Side chains at the interface of a minibinder and TonB

The binder covers one face of Acetobacter TonB, an energy transducer. This surface consists of an exposed β-strand near the C-terminus, the acidic tail that follows it, and neighboring loops bearing prolines and arginines. The minibinder, 86 residues long, lays its first strand alongside the target's strand, with further contacts from its other strands and its helix.

Target sequence: KPPPTKLGPRPPPKPPTPPQTTTAPAPPVSSEPASTAAPTNSPDTSAGTSPLNNARPVYPPDMEEDNIEGRVTVACDVETTGMTSNCSVQSVQGGQSFAQAALDYVHKARYRPAMKNGVPVKELHKVYVIRFRLDD

Starting binder sequence: GRPPYFIIPAEEDGKEYYNVTLELDINGKPTRLNMSIPAENPDDYDFKGIQDTPDLSEEDKKKFVKKAIKIIKAFREMEDEDFYFD

Predicted complex (target, then binder):
Amino acid sequence: KPPPTKLGPRPPPKPPTPPQTTTAPAPPVSSEPASTAAPTNSPDTSAGTSPLNNARPVYPPDMEEDNIEGRVTVACDVETTGMTSNCSVQSVQGGQSFAQAALDYVHKARYRPAMKNGVPVKELHKVYVIRFRLDD
Amino acid sequence: GRPPYFIIPAEEDGKEYYNVTLELDINGKPTRLNMSIPAENPDDYDFKGIQDTPDLSEEDKKKFVKKAIKIIKAFREMEDEDFYFD
């Protein structure tokens, strides 16, 4: 893969910041003073999608026996505890058994909650996609 | 048979990952491993980040990682419309 010419990465084409004369040299500038102007802004990070408790889906036996693969999209609220609630299936491919397997999975899973100003907050309608595959 | 595996797209701080759960035969025993593979640069995955592997050698970890990356690259070639996060 060809690297770009040596000219690329260093130009100051988008002046990132005006003068660096501020007393707070960039440590919290990831969200700039805009978060300060409205101290209760949207969350800094959305809820995680990797279960903290190593939960795993369970392949439906009927689909496994018939060599049927699937995909499910679910939407859940993620509570400040990391548990899911109000889950609903948005789509399912392969068969209805996958929908139930995906719901069981997200109910078992414990996710990192969304964070706002360092504090866990509830996130609504977090989307999870689960693909059920069989290895050759 | 055909052991099940799972792919679950993930995102954190604007970076996309694939959570891949694989089962491989290690020393005659079916062994399952969860991996969070970066979507942007899957080949740069550092397998020392694999957790819960008390009985896996570094060579066995490489087997899991190579397979997971192959799976991810195959999915990217298919342009799966549901592969990104929505």

All structures and binding outcomes here are predicted by computation, and none is measured. Each trial mutates the parent sequence, meaning the best binder so far, and is compared with it.

1. R2W changes the binder's N-terminal loop, where R2 forms salt bridges with target E69 and D136, lies against L134 and D135, and hydrogen-bonds to their backbone. The mutation is strongly disfavored by the calculation. No reliable binding mode emerges, possibly because a bulky, neutral indole fits poorly among these acidic groups. The parent sequence stands.

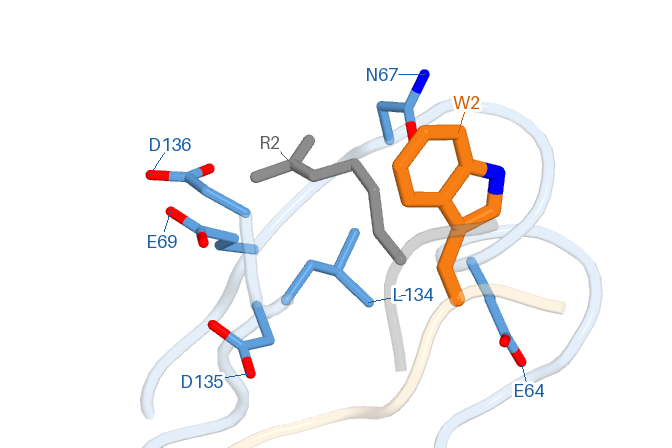
R2W overlaid on the parent's pose near target E69, L134, D135 and D136, with the old side chain gray, the new one orange and target residues blue. Here and below, any dashes link polar atoms that lie close in one sampled model; the text goes by what most predictions agree on, which may be fewer bonds.

2. R2K puts a different positive side chain between target E69 and D136. The result is a predicted loss, and the mutation is dropped. Lysine keeps the D136 salt bridge and still touches L134 and D135, but loses E69 and the backbone hydrogen bonds. Its single amino group probably cannot serve as many partners as arginine's broad guanidinium.

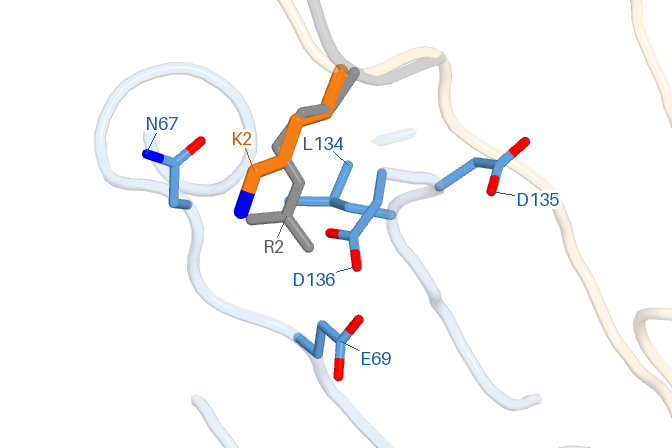
R2K beside target E69, L134, D135 and D136.

3. R2K is combined with Y5F in the binder's first strand. Y5 pairs with the backbone of target R133, makes a further hydrogen bond to that residue, and rests against R133, L134 and D135. The pair underperforms in silico and is discarded. F5 keeps the pairing and packing without the extra hydrogen bond, while K2 touches only L134. Both sites lose polar contacts, so this trial alone cannot apportion the cost.

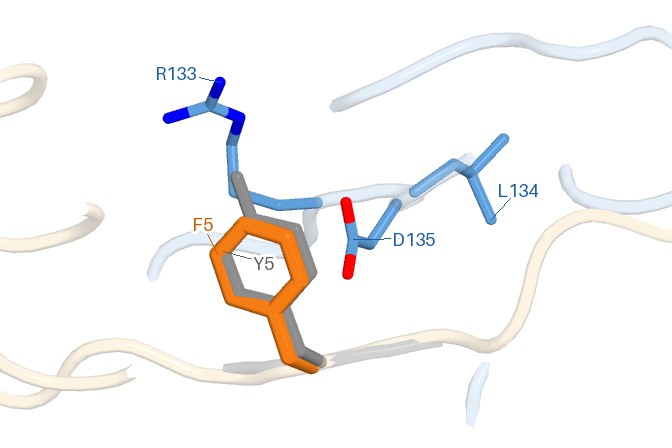
Y5F beside target R133, L134 and D135.

4. F6Y adds a hydroxyl to a first-strand ring that nestles among target P57, Y59 and F132. It is computed to be unfavorable and is not kept. Y6 hydrogen-bonds to the backbone of P57 and Y59 but gives up packing against Y59, and binder I7, F75 and D82 lose contacts too. New hydrogen bonds apparently do not repay the disturbance of a largely nonpolar site.

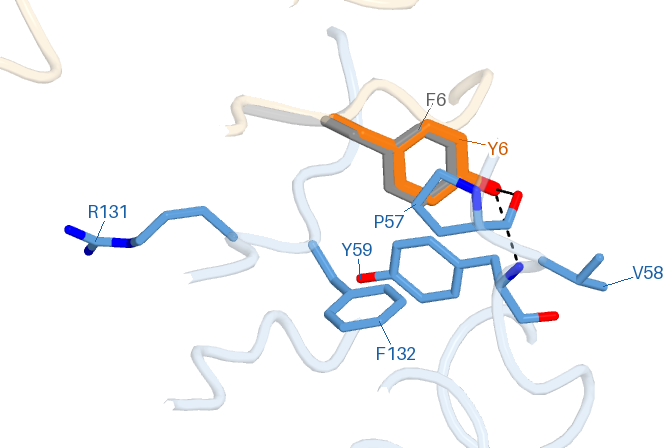
F6Y among target P57, V58, Y59, R131 and F132.

5. D82E lengthens an acidic side chain on the binder's helix, where D82 lies against target R71 and forms a salt bridge with it. The mutation is predicted to be harmful, so aspartate stays. E82 finds no lasting partner, suggesting that the extra methylene misplaces the charge.

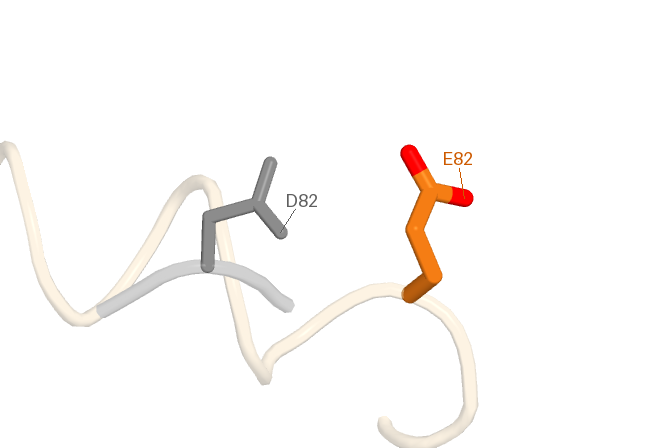
D82E with the old binder overlaid on the new pose and no target residue close enough to be drawn.

6. P3G alters the binder's N-terminal loop, where P3 touches target D135 and shares a backbone hydrogen bond with it. A large predicted loss rules the mutation out. The complex has no dependable predicted arrangement. Proline restricts the backbone whereas glycine frees it, so P3 may hold this end of the binder in a shape suited to pairing.

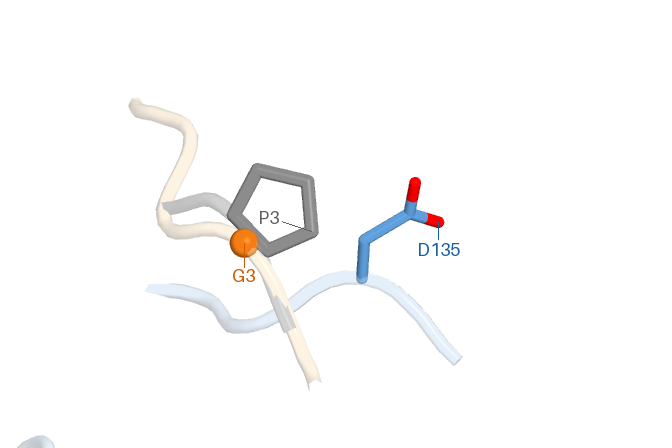
P3G beside target D135.

7. I7E introduces a charge into the binder's first strand, where I7 pairs with the backbone of target R131 and leans against that residue. It is computed to be highly unfavorable and is abandoned. No convincing complex is obtained, although glutamate might seem a natural partner for arginine. The β-branched, nonpolar isoleucine may be needed to support the strand itself.

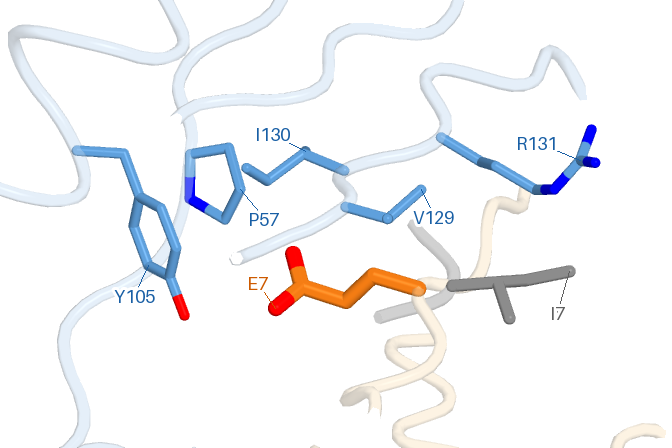
I7E overlaid on the parent's pose near target P57, Y105, V129, I130 and R131.

8. Y5F, now alone, removes the hydroxyl from the binder tyrosine that hydrogen-bonds to target R133. The calculation disfavors it, and tyrosine is retained. Backbone pairing and ring packing survive, but the extra hydrogen bond disappears, as do contacts made by binder E11, F75 and D82. The hydroxyl seems to help seat this parent sequence on the target.

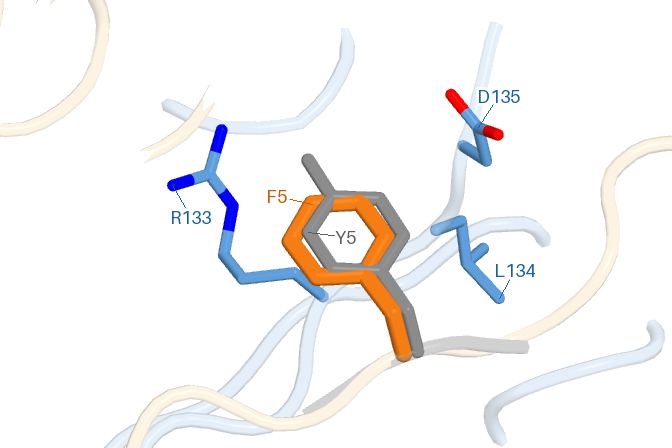
Y5F near target R133, L134 and D135, with the old binder overlaid on the new pose.

9. N34F replaces a residue in the binder's third strand that hydrogen-bonds to target N54 and R56 and lies against R56. The variant underperforms in silico and is set aside. F34 still touches R56, but its ring can make neither hydrogen bond, which is the likely cost.

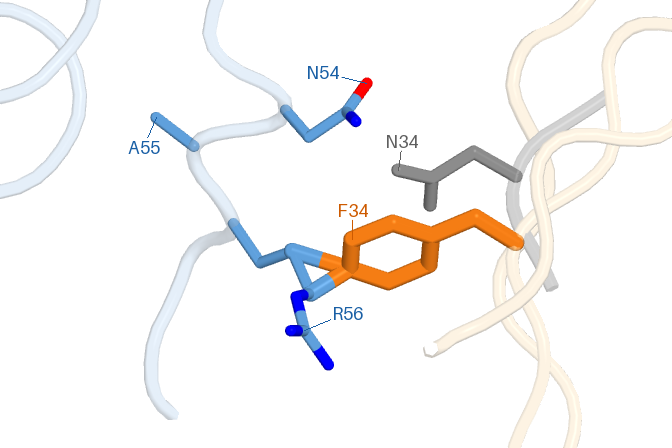
N34F beside target N54, A55 and R56.

10. R2L substitutes an aliphatic side chain for the binder arginine that bridges target E69 and D136. It is predicted to be very harmful, leaving the parent sequence unchanged. As with tryptophan, no trustworthy pose is found. In this parent sequence, a sizable hydrophobic group appears ill suited to the acidic patch.

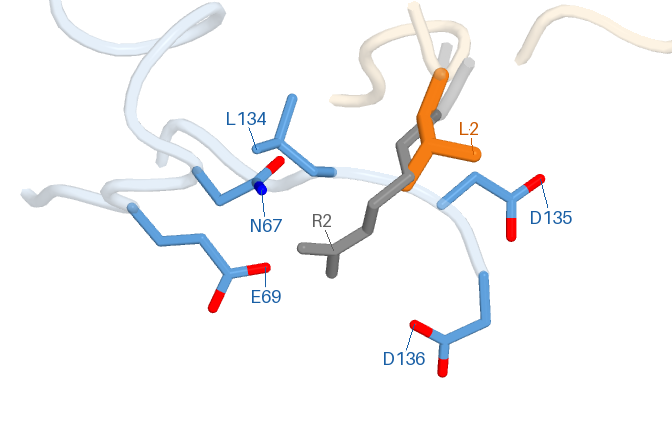
R2L overlaid on the parent's pose near target E69, L134, D135 and D136.

11. P9H changes a first-strand proline of the binder that rests against target V129. It brings a predicted gain and becomes the parent sequence. H9 forms a backbone hydrogen bond with V129 and the pose shifts. Binder A10 now reaches target Y128, E11 trades T49 for K126, and E12 touches G48, while I7 loses its packing against R131 and F75 leaves R133. Proline lacks an amide hydrogen, so replacing it probably lets the strand pairing run farther.

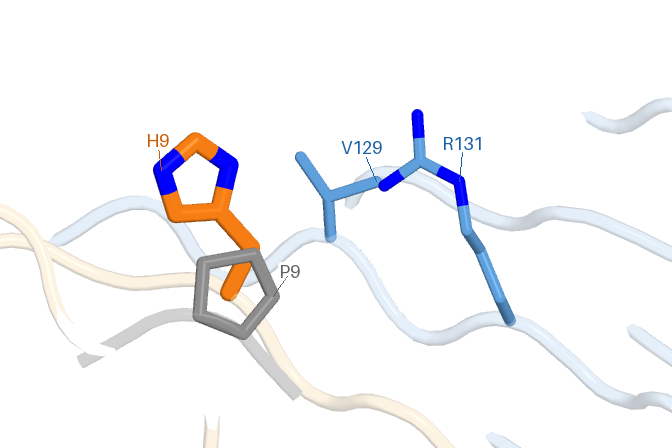
P9H beside target V129 and R131.

12. H9V replaces the binder histidine whose backbone pairs with target V129. The mutation is predicted to be harmless but offers no advantage, so histidine stays. V9 makes the same hydrogen bond. That two such different residues serve equally suggests that the previous gain comes from the backbone rather than the imidazole.

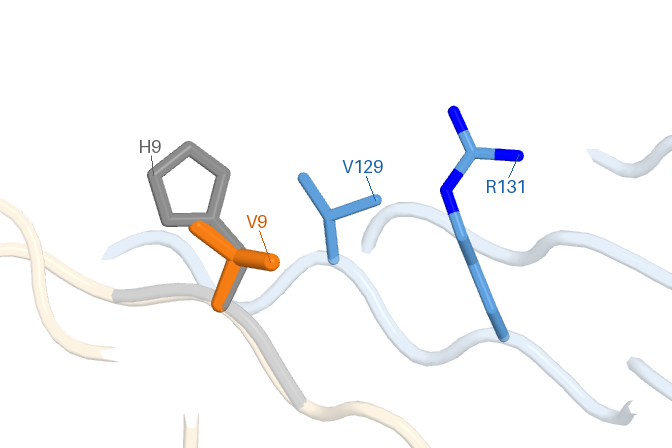
H9V beside target V129 and R131.

13. T21F and F75D arrive together. In the parent sequence, T21 of the second strand touches target R56, and F75 of the helix lies against R131. The pair is favored by the calculation and is carried forward. F21 covers both R56 and P57, while D75 stays against R131 and forms salt bridges with it and R133. Binder I7 regains its packing against R131, and E79 bridges to R71. A ring plausibly suits the flat faces of arginine and proline, and a carboxylate the two positive charges, but neither mutation can be credited separately.

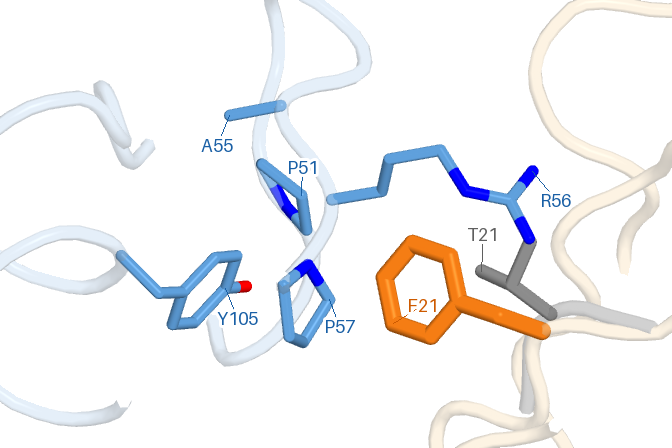
T21F near target P51, R56, P57 and Y105, with the old binder overlaid on the new pose.

14. R2A is paired with I69L in the binder's helix. R2 now touches target L134, hydrogen-bonds to its backbone and bridges to D136, having already lost E69; I69 has no persistent target contact. The pair is computed to be about neutral and is not adopted. A2 touches only D135, binder P3 loses its hold on that residue, and L69 remains uninvolved. These contacts do not explain the tolerance. The interface may now depend less on R2, or alanine may intrude less than larger substitutes, and compensation by I69L cannot be excluded.

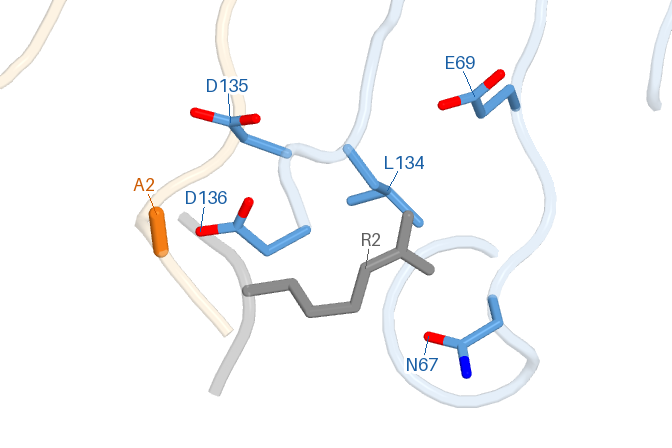
R2A near target E69, L134, D135 and D136.

15. D13N is combined with F83Y. Binder D13, in the loop after the first strand, touches target T45 and hydrogen-bonds with S46 through both backbone and side chain; F83, on the helix, has no regular target partner. The calculation shows little change, and the parent sequence stands. N13 reproduces the aspartate's contacts, and Y83 adds none.

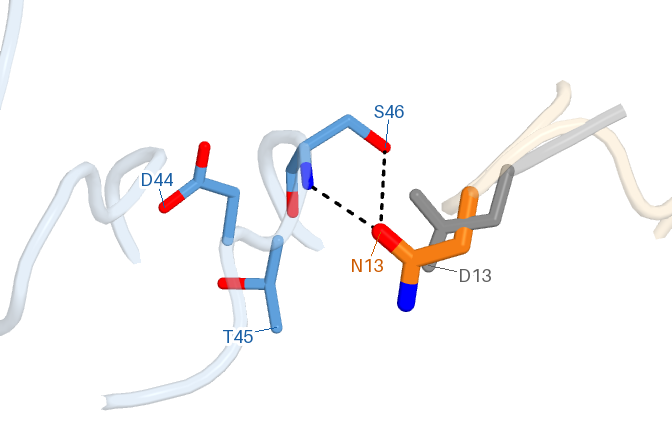
D13N beside target D44, T45 and S46.

16. D13N alone removes the charge from the binder residue facing target T45 and S46. It performs about as well as the parent sequence in silico and is not taken up. Every contact at this position persists, implying that it needs hydrogen bonding more than negative charge.

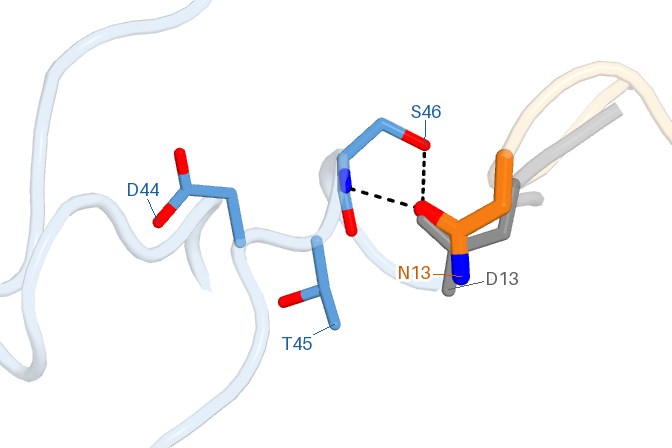
D13N as a single mutation near target D44, T45 and S46.

The best design carries P9H, T21F and F75D. It far outperforms the starting binder in silico, and its interface is predicted with confidence.

Final binder sequence: GRPPYFIIHAEEDGKEYYNVFLELDINGKPTRLNMSIPAENPDDYDFKGIQDTPDLSEEDKKKFVKKAIKIIKADREMEDEDFYFD

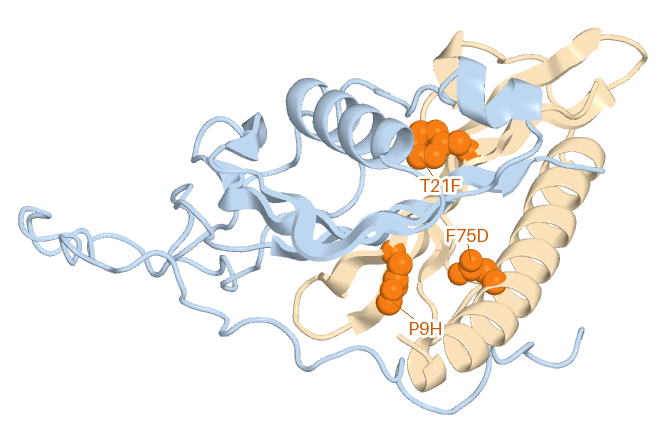
The final complex, with the target pale blue, the binder pale orange and side chains that differ from the start as orange spheres.

The predictions favor a binder whose first strand pairs with target V129, R131 and R133, with a backbone amide available at position 9, where histidine and valine both serve. They favor proline at 3, tyrosine at 5, isoleucine at 7, and phenylalanine at 6 among target P57, Y59 and F132. Around this strand, the favored arrangement combines an aromatic ring at 21 over target R56 and P57 with aspartate at 75 facing R131 and R133, though these are tested only together. Position 13 accepts aspartate or asparagine. Arginine at 2 suits the acidic tail but may be dispensable once the interface extends.

The changes to avoid, as computed in the starting binder, are proline interrupting the strand pairing, large hydrophobic residues or lysine at 2, glycine at 3, glutamate at 7 or 82, and the loss of hydrogen-bonding groups at 5 or 34. Even a single added hydroxyl at 6 is disfavored.